# Nanobody variants against ClpS

The target was the bacterial ATP-dependent Clp protease adapter protein ClpS.

Target sequence: MVAKGSDFETEIKEEIIVAEPRRFKVILLNDDYSTMDFVVEVLMVIFNKNFDEALGVMLKVHNEGRGVCGIYPYDVAETKVSQVKKKAEESGFPLRAILEEC

Starting nanobody, numbered sequentially along the chain: QVQLVESGGGLVQPGGSLRLSCAASGRTFSIESAGFMAWFRQAPGQGLEAVATILGKIGRIYYADSVKGRFTISRDNSKNTLYLQMNSLRAEDTAVYYCAADPGDTMGPLYWGQGTLVTVSS

A model of the two together, with the target as the first chain:
């Protein structure tokens, strides 16, 4: 019984290809019924904004119809979207977020 | 129900100043008690940009980065009037300027003025 005695490994200088994680914007969408205070609360609690940052994003959402809350890898971004939906439902507001790949 | 009338627009050279006024009227609306008051602008071919905001119930003033240090929003409750003082004007400030307000604190639609044109040009 003859076994093939060795695998040849060619020592090749490996070109390291580092794929950056896909990044997603989490975008808050305006509605007519959510309160400004609730939107600020969402931005502070879910997106870790300080009060001034949360005001700025809330005003962009109100004035432009949408505002970017943060940029995250897919799984984190999807979790943030779900957290917005859950918190809004618990508080009785229609506030929603979406994902947009960068 | 709420009427907002802007005035004070016109032609001005770069580096110059203008003061815009927005007189509010209506039986149920007071600048003093409004939850939201703002100046917006729209340059040719561009969308609306909020340049300055007073959140009356929160007591905060917010400016767009493009106008910070040059523009000042204020109000005179005795005249029921909102102001925008615009200093160090630049060509890119050329736009129609709109006053907007809401007595409430929801993300809902605003009451709007008719707009006043500001042209910054040599």
């Amino acid at each position: 019984m003859v076994a093939k005695g060795s695998d040849f490994e060619t020592e090749i200088k490996e070109e390291i290809i580092v794929a950056e994680p896909r990044r997603f914007k989490v975008i808050l969408l305006n509605d007519d019924y959510s309160t400004m205070d609730f939107v600020v609360e969402v931005l502070m609690v879910i997106f870790n904004k300080n009060f001034d940052e949360a005001l700025g994003v809330m005003l962009k959402v109100h004035n432009e119809g949408r505002g970017v809350c943060g940029i995250y890898p897919y799984d984190v971004a999807e979790t943030k979207v779900s957290q917005v939906k859950k918190k809004a439902e618990e508080s009785g507001f229609p506030l929603r977020a979406i994902l947009e790949e960068c | 129900q709420v009427q907002l009338v802007e005035s004070g627009g016109g032609l001005v050279q770069p580096g110059g100043s203008l003061r815009l006024s927005c007189a509010a009227s209506g039986r149920t609306f007071s600048i003093e008690s409004a939850g939201f008051m703002a100046w917006f602008r729209q340059a040719p071919g561009q969308g609306l940009e909020a340049v300055a905001t007073i959140l009356g119930k929160i007591g905060r003033i917010y400016y767009a980065d493009s106008v910070k240090g040059r523009f000042t929003i204020s109000r005179d409750n005795s005249k029921n009037t909102l102001y925008l003082q615009m200093n160090s004007l630049r060509a890119e400030d050329t736009a129609v300027y709109y006053c907007a307000a809401d007595p409430g604190d929801t993300m809902g639609p605003l009451y709007w003025g008719q707009g006043t044109l500001v042209t910054v040009s040599s």

All structures and outcomes described here were predicted computationally, and none was tested by experiment.

## 1. F36->R, Y62->T and T106->S

The first mutant combined F36->R in CDR1, Y62->T in CDR2 and T106->S in CDR3. The starting nanobody, which served as the reference, had no reliable placement on ClpS, so the old residues' contacts were unknown. The mutant scored below it. It could not be placed either, which left the loss unexplained.

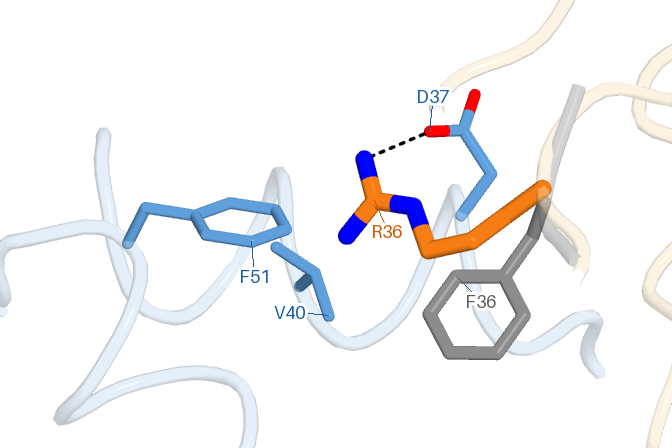
F36->R near target D37, V40 and F51, with the old binder laid onto the new pose (old side chain gray, new one orange, target residues blue). Dashes in these pictures mark polar contacts in a single prediction; a bond that most other predictions lack is treated as absent in the text.

## 2. L110->F

L110->F put an aromatic ring in CDR3, replacing a leucine with no assignable contacts. Computed binding went up, and this mutant became the reference. F110 packed against target M36, L59 and H62, suggesting that the larger side chain helped seat the nanobody on this mostly nonpolar patch.

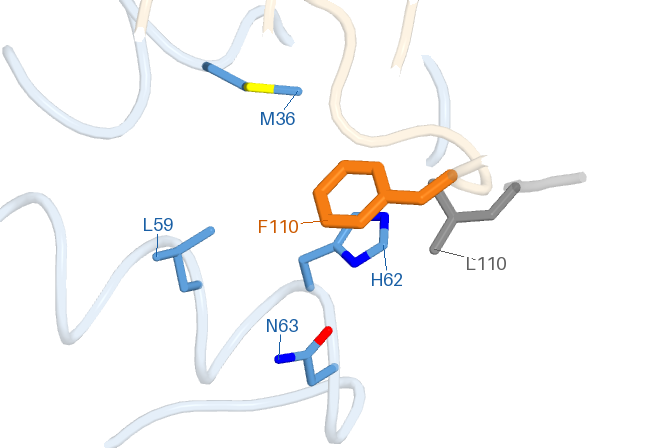
L110->F with target M36, L59, H62 and N63.

## 3. Y62->K

In CDR2, Y62->K replaced a tyrosine that lay against target D52 and L55. The mutant scored far below the reference and had no dependable pose. Although lysine might in principle pair with D52, a flexible charged chain was probably a poor substitute for the ring's broad packing surface.

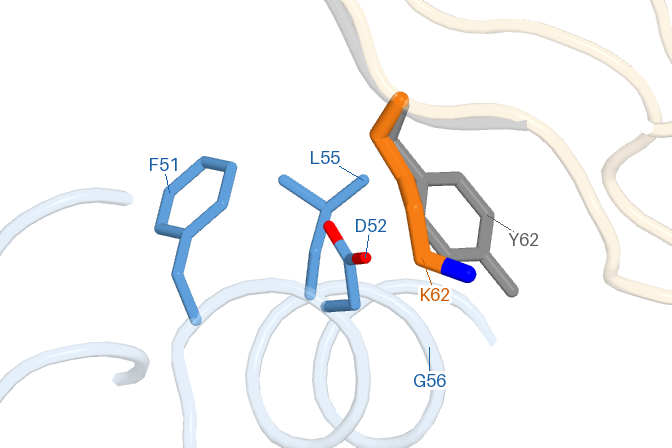
Y62->K laid onto the reference pose, beside target F51, D52, L55 and G56.

## 4. P109->S

P109->S changed a CDR3 proline that only grazed target D32 and H62. The mutation was predicted to destabilize the complex greatly, and no clear binding mode remained. Such light contacts did not explain the loss. Proline restricts the backbone, so it may have helped hold the loop in shape.

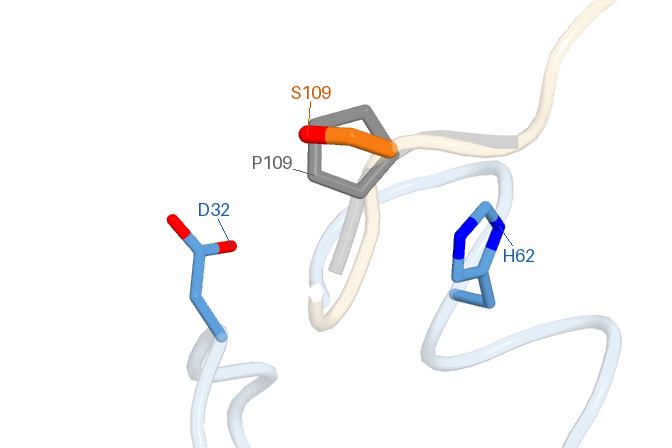
P109->S superimposed on the reference pose, near target D32 and H62.

## 5. F36->L, L55->F and F110->L

This mutant carried F36->L in CDR1, L55->F in CDR2 and the reversion F110->L in CDR3. Binder F36 had touched target M36 and L59, binder L55 had touched target M36 and L55, and binder F110 had touched target M36, L59 and H62. The combination was superior by the score, and all three mutations were carried forward.

Binder L36 kept target M36, F55 packed against target L55 and M58, and L110 kept target H62. Elsewhere, binder T53 shifted from target L55 to L59, and binder D102 gained packing and a hydrogen bond with target H62. Binder D105 was also no longer close to the like charge of target D37. Redistributing the aromatic bulk may have improved the overall fit, but no single mutation could be credited.

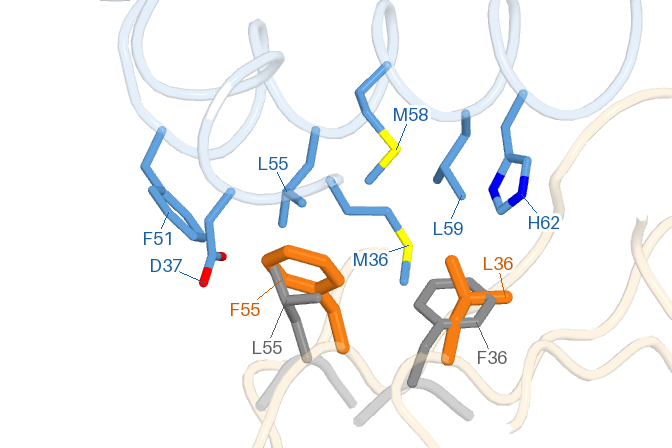
Binder L55->F and F36->L among target M36, D37, F51, L55, M58, L59 and H62.

## 6. L110->F

L110->F was made again in the new reference, where the leucine rested on target H62. This time computed binding went down sharply, and leucine was retained. The ring met target H62 and N63 but no longer reached M36 or L59, as it had in mutant 2. Its value apparently depended on the residues at binder positions 36 and 55.

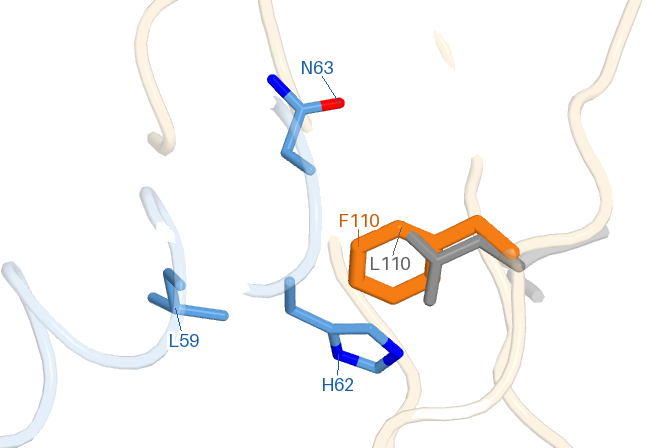
L110->F beside target L59, H62 and N63.

## 7. G35->A, L36->F and P109->N

G35->A and L36->F in CDR1 were combined with P109->N in CDR3. G35 had brushed target M36, L36 had packed against it, and P109 had lightly touched target D32. The mutant was far inferior by the score and could not be placed reliably. Crowding near M36 and a looser CDR3 were both plausible causes, but they could not be separated.

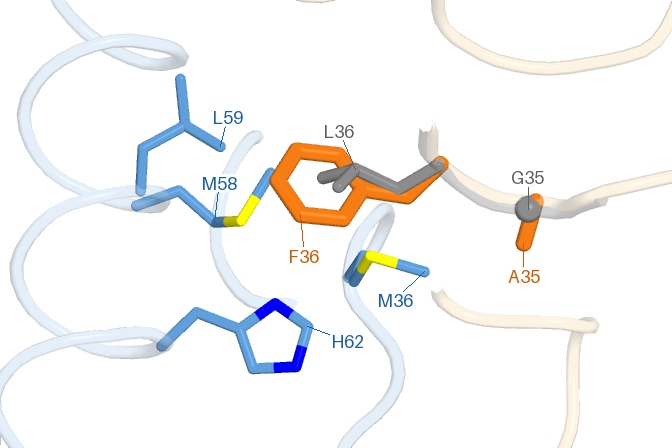
L36->F and G35->A laid onto the reference pose, with target M36, M58, L59 and H62.

## 8. D102->L

D102->L replaced a CDR3 aspartate that packed against target M36 and H62 and hydrogen-bonded to the histidine. The mutant scored about level with the reference, so D102 stayed. Leucine kept both packing partners but lost the hydrogen bond, while the backbone of binder M107 gained one to H62. These changes may have offset each other, and a negative charge seemed unnecessary here.

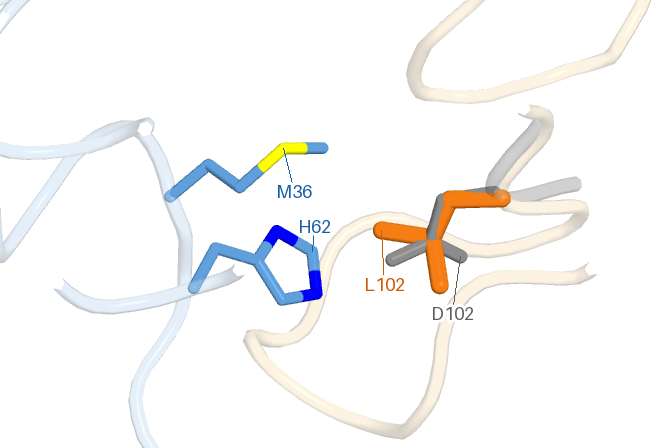
D102->L next to target M36 and H62.

## 9. M107->T

M107->T shortened a CDR3 residue that nestled among target N30, M36, V39, M58, V61 and H62. Its backbone also hydrogen-bonded to target N30 and to the backbone of S34. The mutation was predicted to destabilize the complex severely, and left no trustworthy pose. Short, branched and polar, threonine probably could not fill the largely hydrophobic pocket that methionine occupied.

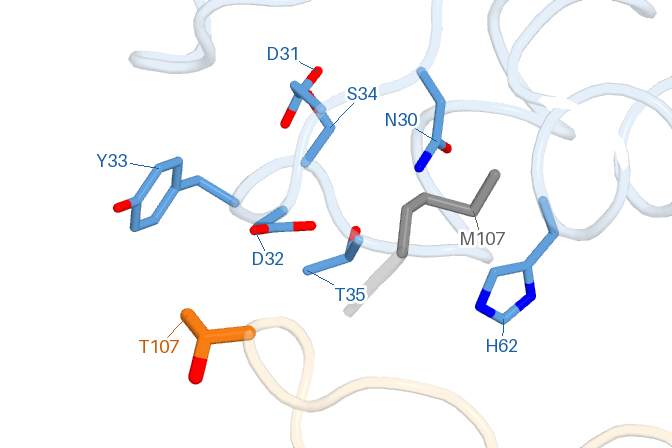
M107->T overlaid on the reference pose, with target N30 through T35 and H62.

## 10. D105->W, T106->H and M107->S

D105->W, T106->H and M107->S altered a continuous stretch of CDR3. D105 had made a backbone-to-backbone hydrogen bond with target M36, T106 had hydrogen-bonded to the backbone of target D32 and leaned on Y33, and M107 had filled the pocket. The mutant scored far below the reference, and its placement was uncertain. Given mutant 9, losing methionine could have been enough, so the effects of the other mutations remained unknown.

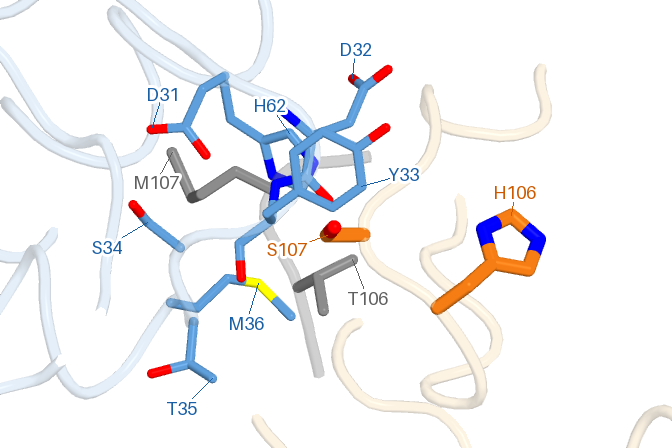
M107->S and T106->H laid onto the reference pose, with target D31 through M36 and H62.

## 11. P109->S

P109->S was repeated in the current reference, where the proline made only glancing contact with target D32. Computed binding went down, though less steeply than in mutant 4. The nanobody kept a pose, with S109 just reaching target H62. Neither residue touched much, which again suggested that proline acted through loop shape.

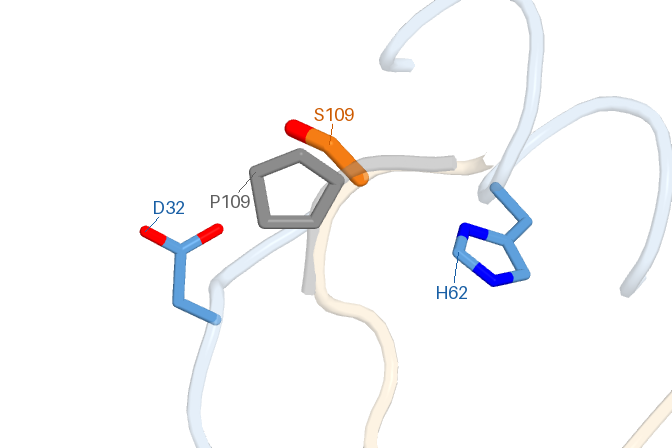
P109->S with target D32 and H62.

## 12. M107->W

M107->W enlarged the CDR3 side chain that sat in the pocket lined by target M36, V39, M58 and V61. By the score, this mutant was far inferior, and it had no credible pose. The rigid indole was probably too bulky for the site. Together with the threonine result, this suggested that the pocket selected for shape as well as hydrophobicity.

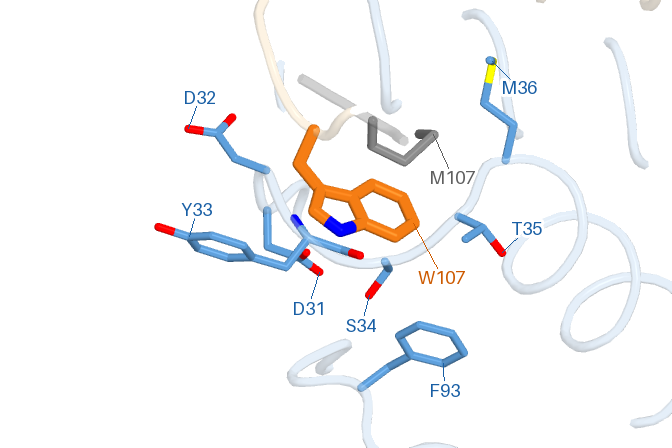
M107->W superimposed on the reference pose, with target D31 through M36 and F93.

## 13. R60->Y

R60->Y exchanged a CDR2 arginine that packed against target F51. The mutant scored above the reference and replaced it. Y60 kept the F51 contact, added packing against target L55 and hydrogen-bonded to target D52. Tyrosine likely suited this mixed surface because it offered a ring to the nonpolar residues and a hydroxyl to the aspartate.

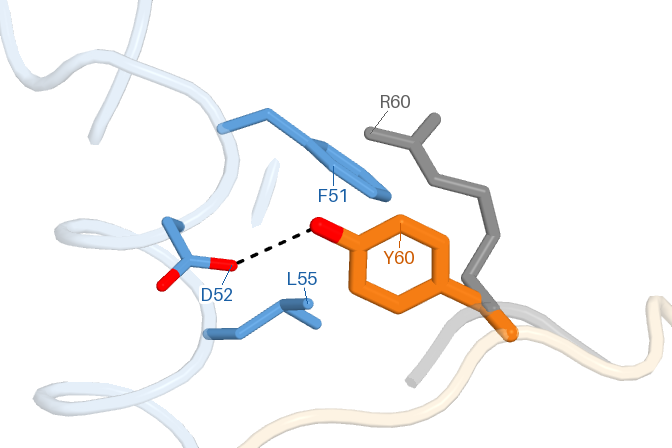
R60->Y against target F51, D52 and L55.

## 14. L110->N

L110->N put an amide in place of the CDR3 leucine, which now contacted target H62 and N63. Computed binding went down steeply. N110 hydrogen-bonded to H62 but lost the leucine's packing. Binder A50 and F55 lost target L59 and binder M107 lost its packing on target N30, although F55 gained target M36. The new hydrogen bond apparently did not compensate for the disturbed packing across the interface.

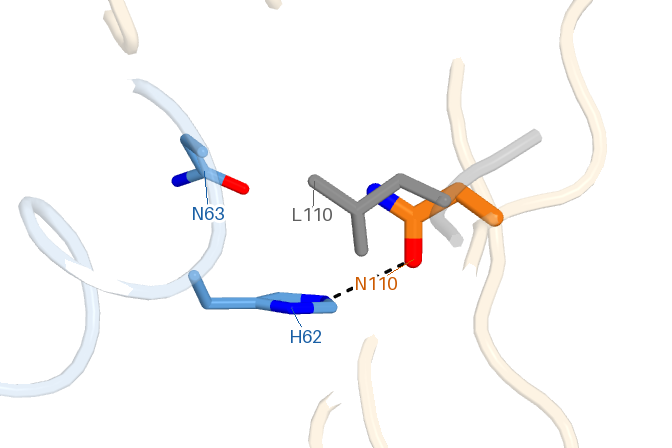
L110->N beside target H62 and N63.

## 15. Y62->N

Y62->N changed the CDR2 tyrosine, which in this reference lay across target L55, G56 and L59. The mutation was predicted to destabilize the complex strongly, and no reliable pose emerged. Glycine leaves room on a helix surface for a flat ring, and asparagine, like lysine earlier, probably could not cover that patch.

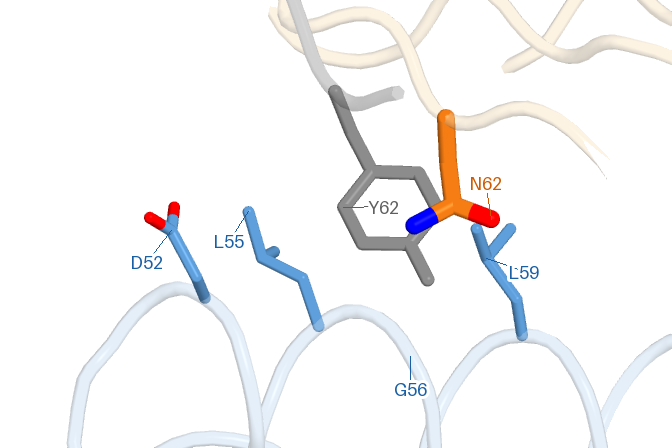
Y62->N with target D52, L55, G56 and L59.

## 16. Y62->K, G108->H and P109->Q

Y62->K in CDR2 came with G108->H and P109->Q in CDR3. Y62 had covered target L55, G56 and L59, the G108 backbone had hydrogen-bonded to target H62, and P109 had skimmed target D32. The mutant scored far below the reference, with no settled position on ClpS. Substitutions at binder positions 62 and 109 had each been costly alone, so the part played by H108 was unclear.

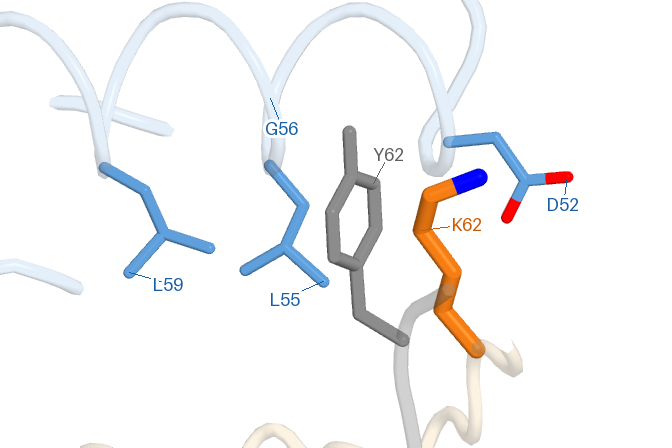
Y62->K near target D52, L55, G56 and L59.

## 17. F55->L, D102->T and L110->F

This mutant joined F55->L in CDR2 with D102->T and L110->F in CDR3. F55 had contacted target L55, M58 and L59, while L110 had touched target H62 and N63. D102 had packed against target M36 and H62, hydrogen-bonding to the latter. The combination was far inferior by the score.

Binder L55 kept only target M58, T102 scarcely reached target M36 and H62, and F110 kept only target H62. Binder M107 gained packing on target S34, but in the framework A50 lost target L59, W112 lost target N63, and K68 lost its salt bridge to target D52. This general thinning of the interface probably drove the decline, although L110->F alone had already been costly in mutant 6.

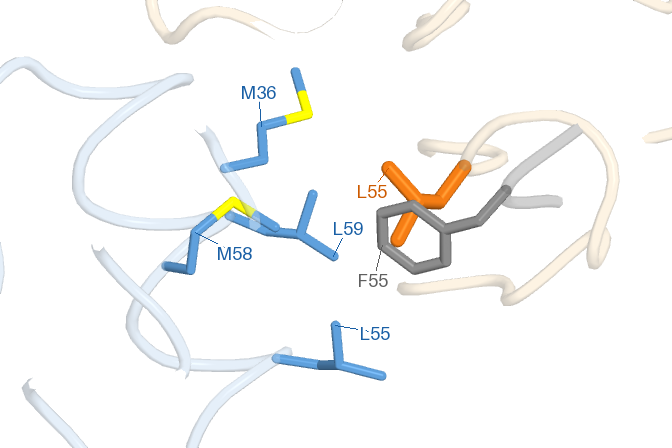
Binder F55->L with target M36, L55, M58 and L59.

## 18. Y62->N, G104->Y and G108->Y

Y62->N in CDR2 was combined with G104->Y and G108->Y in CDR3. Y62 had rested on target L55, G56 and L59, G104 had grazed target M36, and G108 had made a backbone hydrogen bond to target H62. Computed binding went far down, and the mutant could not be positioned with confidence. Y62->N had done as much alone, so any crowding from the new tyrosines remained conjecture.

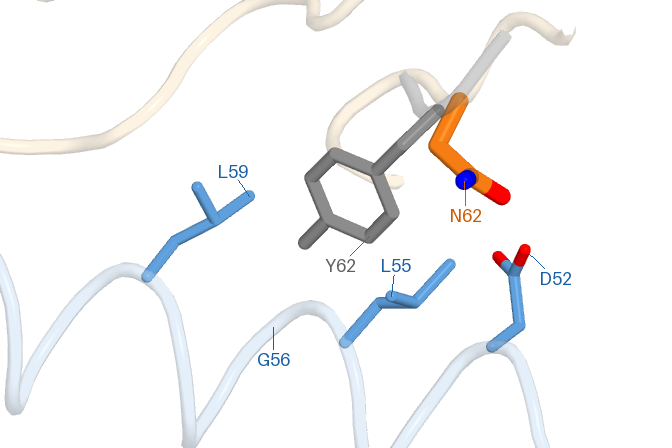
Y62->N laid onto the reference pose, with target D52, L55, G56 and L59.

## The best design and what the predictions favored

Mutant 13 was the best design overall. It differed from the start by F36->L, L55->F and R60->Y, scored far above it, and had a confidently predicted interface.

Final sequence: QVQLVESGGGLVQPGGSLRLSCAASGRTFSIESAGLMAWFRQAPGQGLEAVATIFGKIGYIYYADSVKGRFTISRDNSKNTLYLQMNSLRAEDTAVYYCAADPGDTMGPLYWGQGTLVTVSS

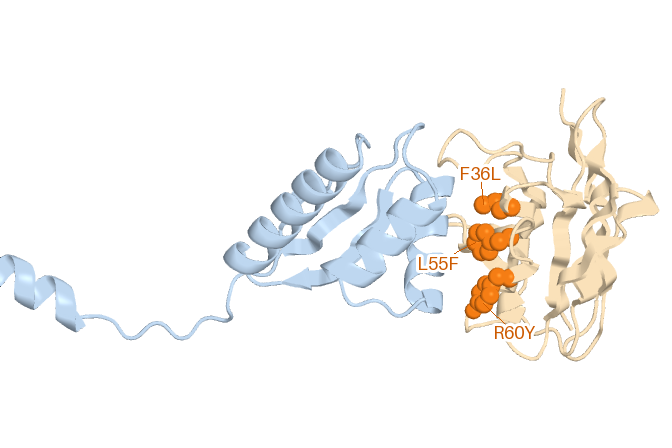
The whole final complex, with the target pale blue, the binder pale orange and the side chains that differ from the start as orange spheres.

The predictions favored a slender, flexible hydrophobic side chain at binder position 107, where methionine fitted among target M36, V39, M58 and V61. Around it, binder residues 105 to 108 hydrogen-bonded to target N30, D32, S34, M36 and H62, largely through backbone atoms, and P109 probably supported the loop's shape. Position 102 accepted either aspartate or leucine against target M36 and H62.

On the target helix running from F51 through L59, the predictions favored aromatic CDR2 residues. Single mutations supported tyrosine at binder positions 60 and 62, whereas F55 and the CDR1 residue L36 were supported only in combination. With that pair present, leucine was preferred at binder position 110, against target H62 and N63. Framework residues, which were never varied, completed the interface: F40 and W112 on target N63, A50 on target L59, and K68 paired with target D52.

The predictions disfavored a short polar or bulky aromatic residue at binder position 107, lysine or asparagine at 62, loss of proline at 109, and asparagine at 110. Phenylalanine at 110 helped the starting nanobody but was strongly disfavored alongside L36 and F55, so these three positions were best judged together.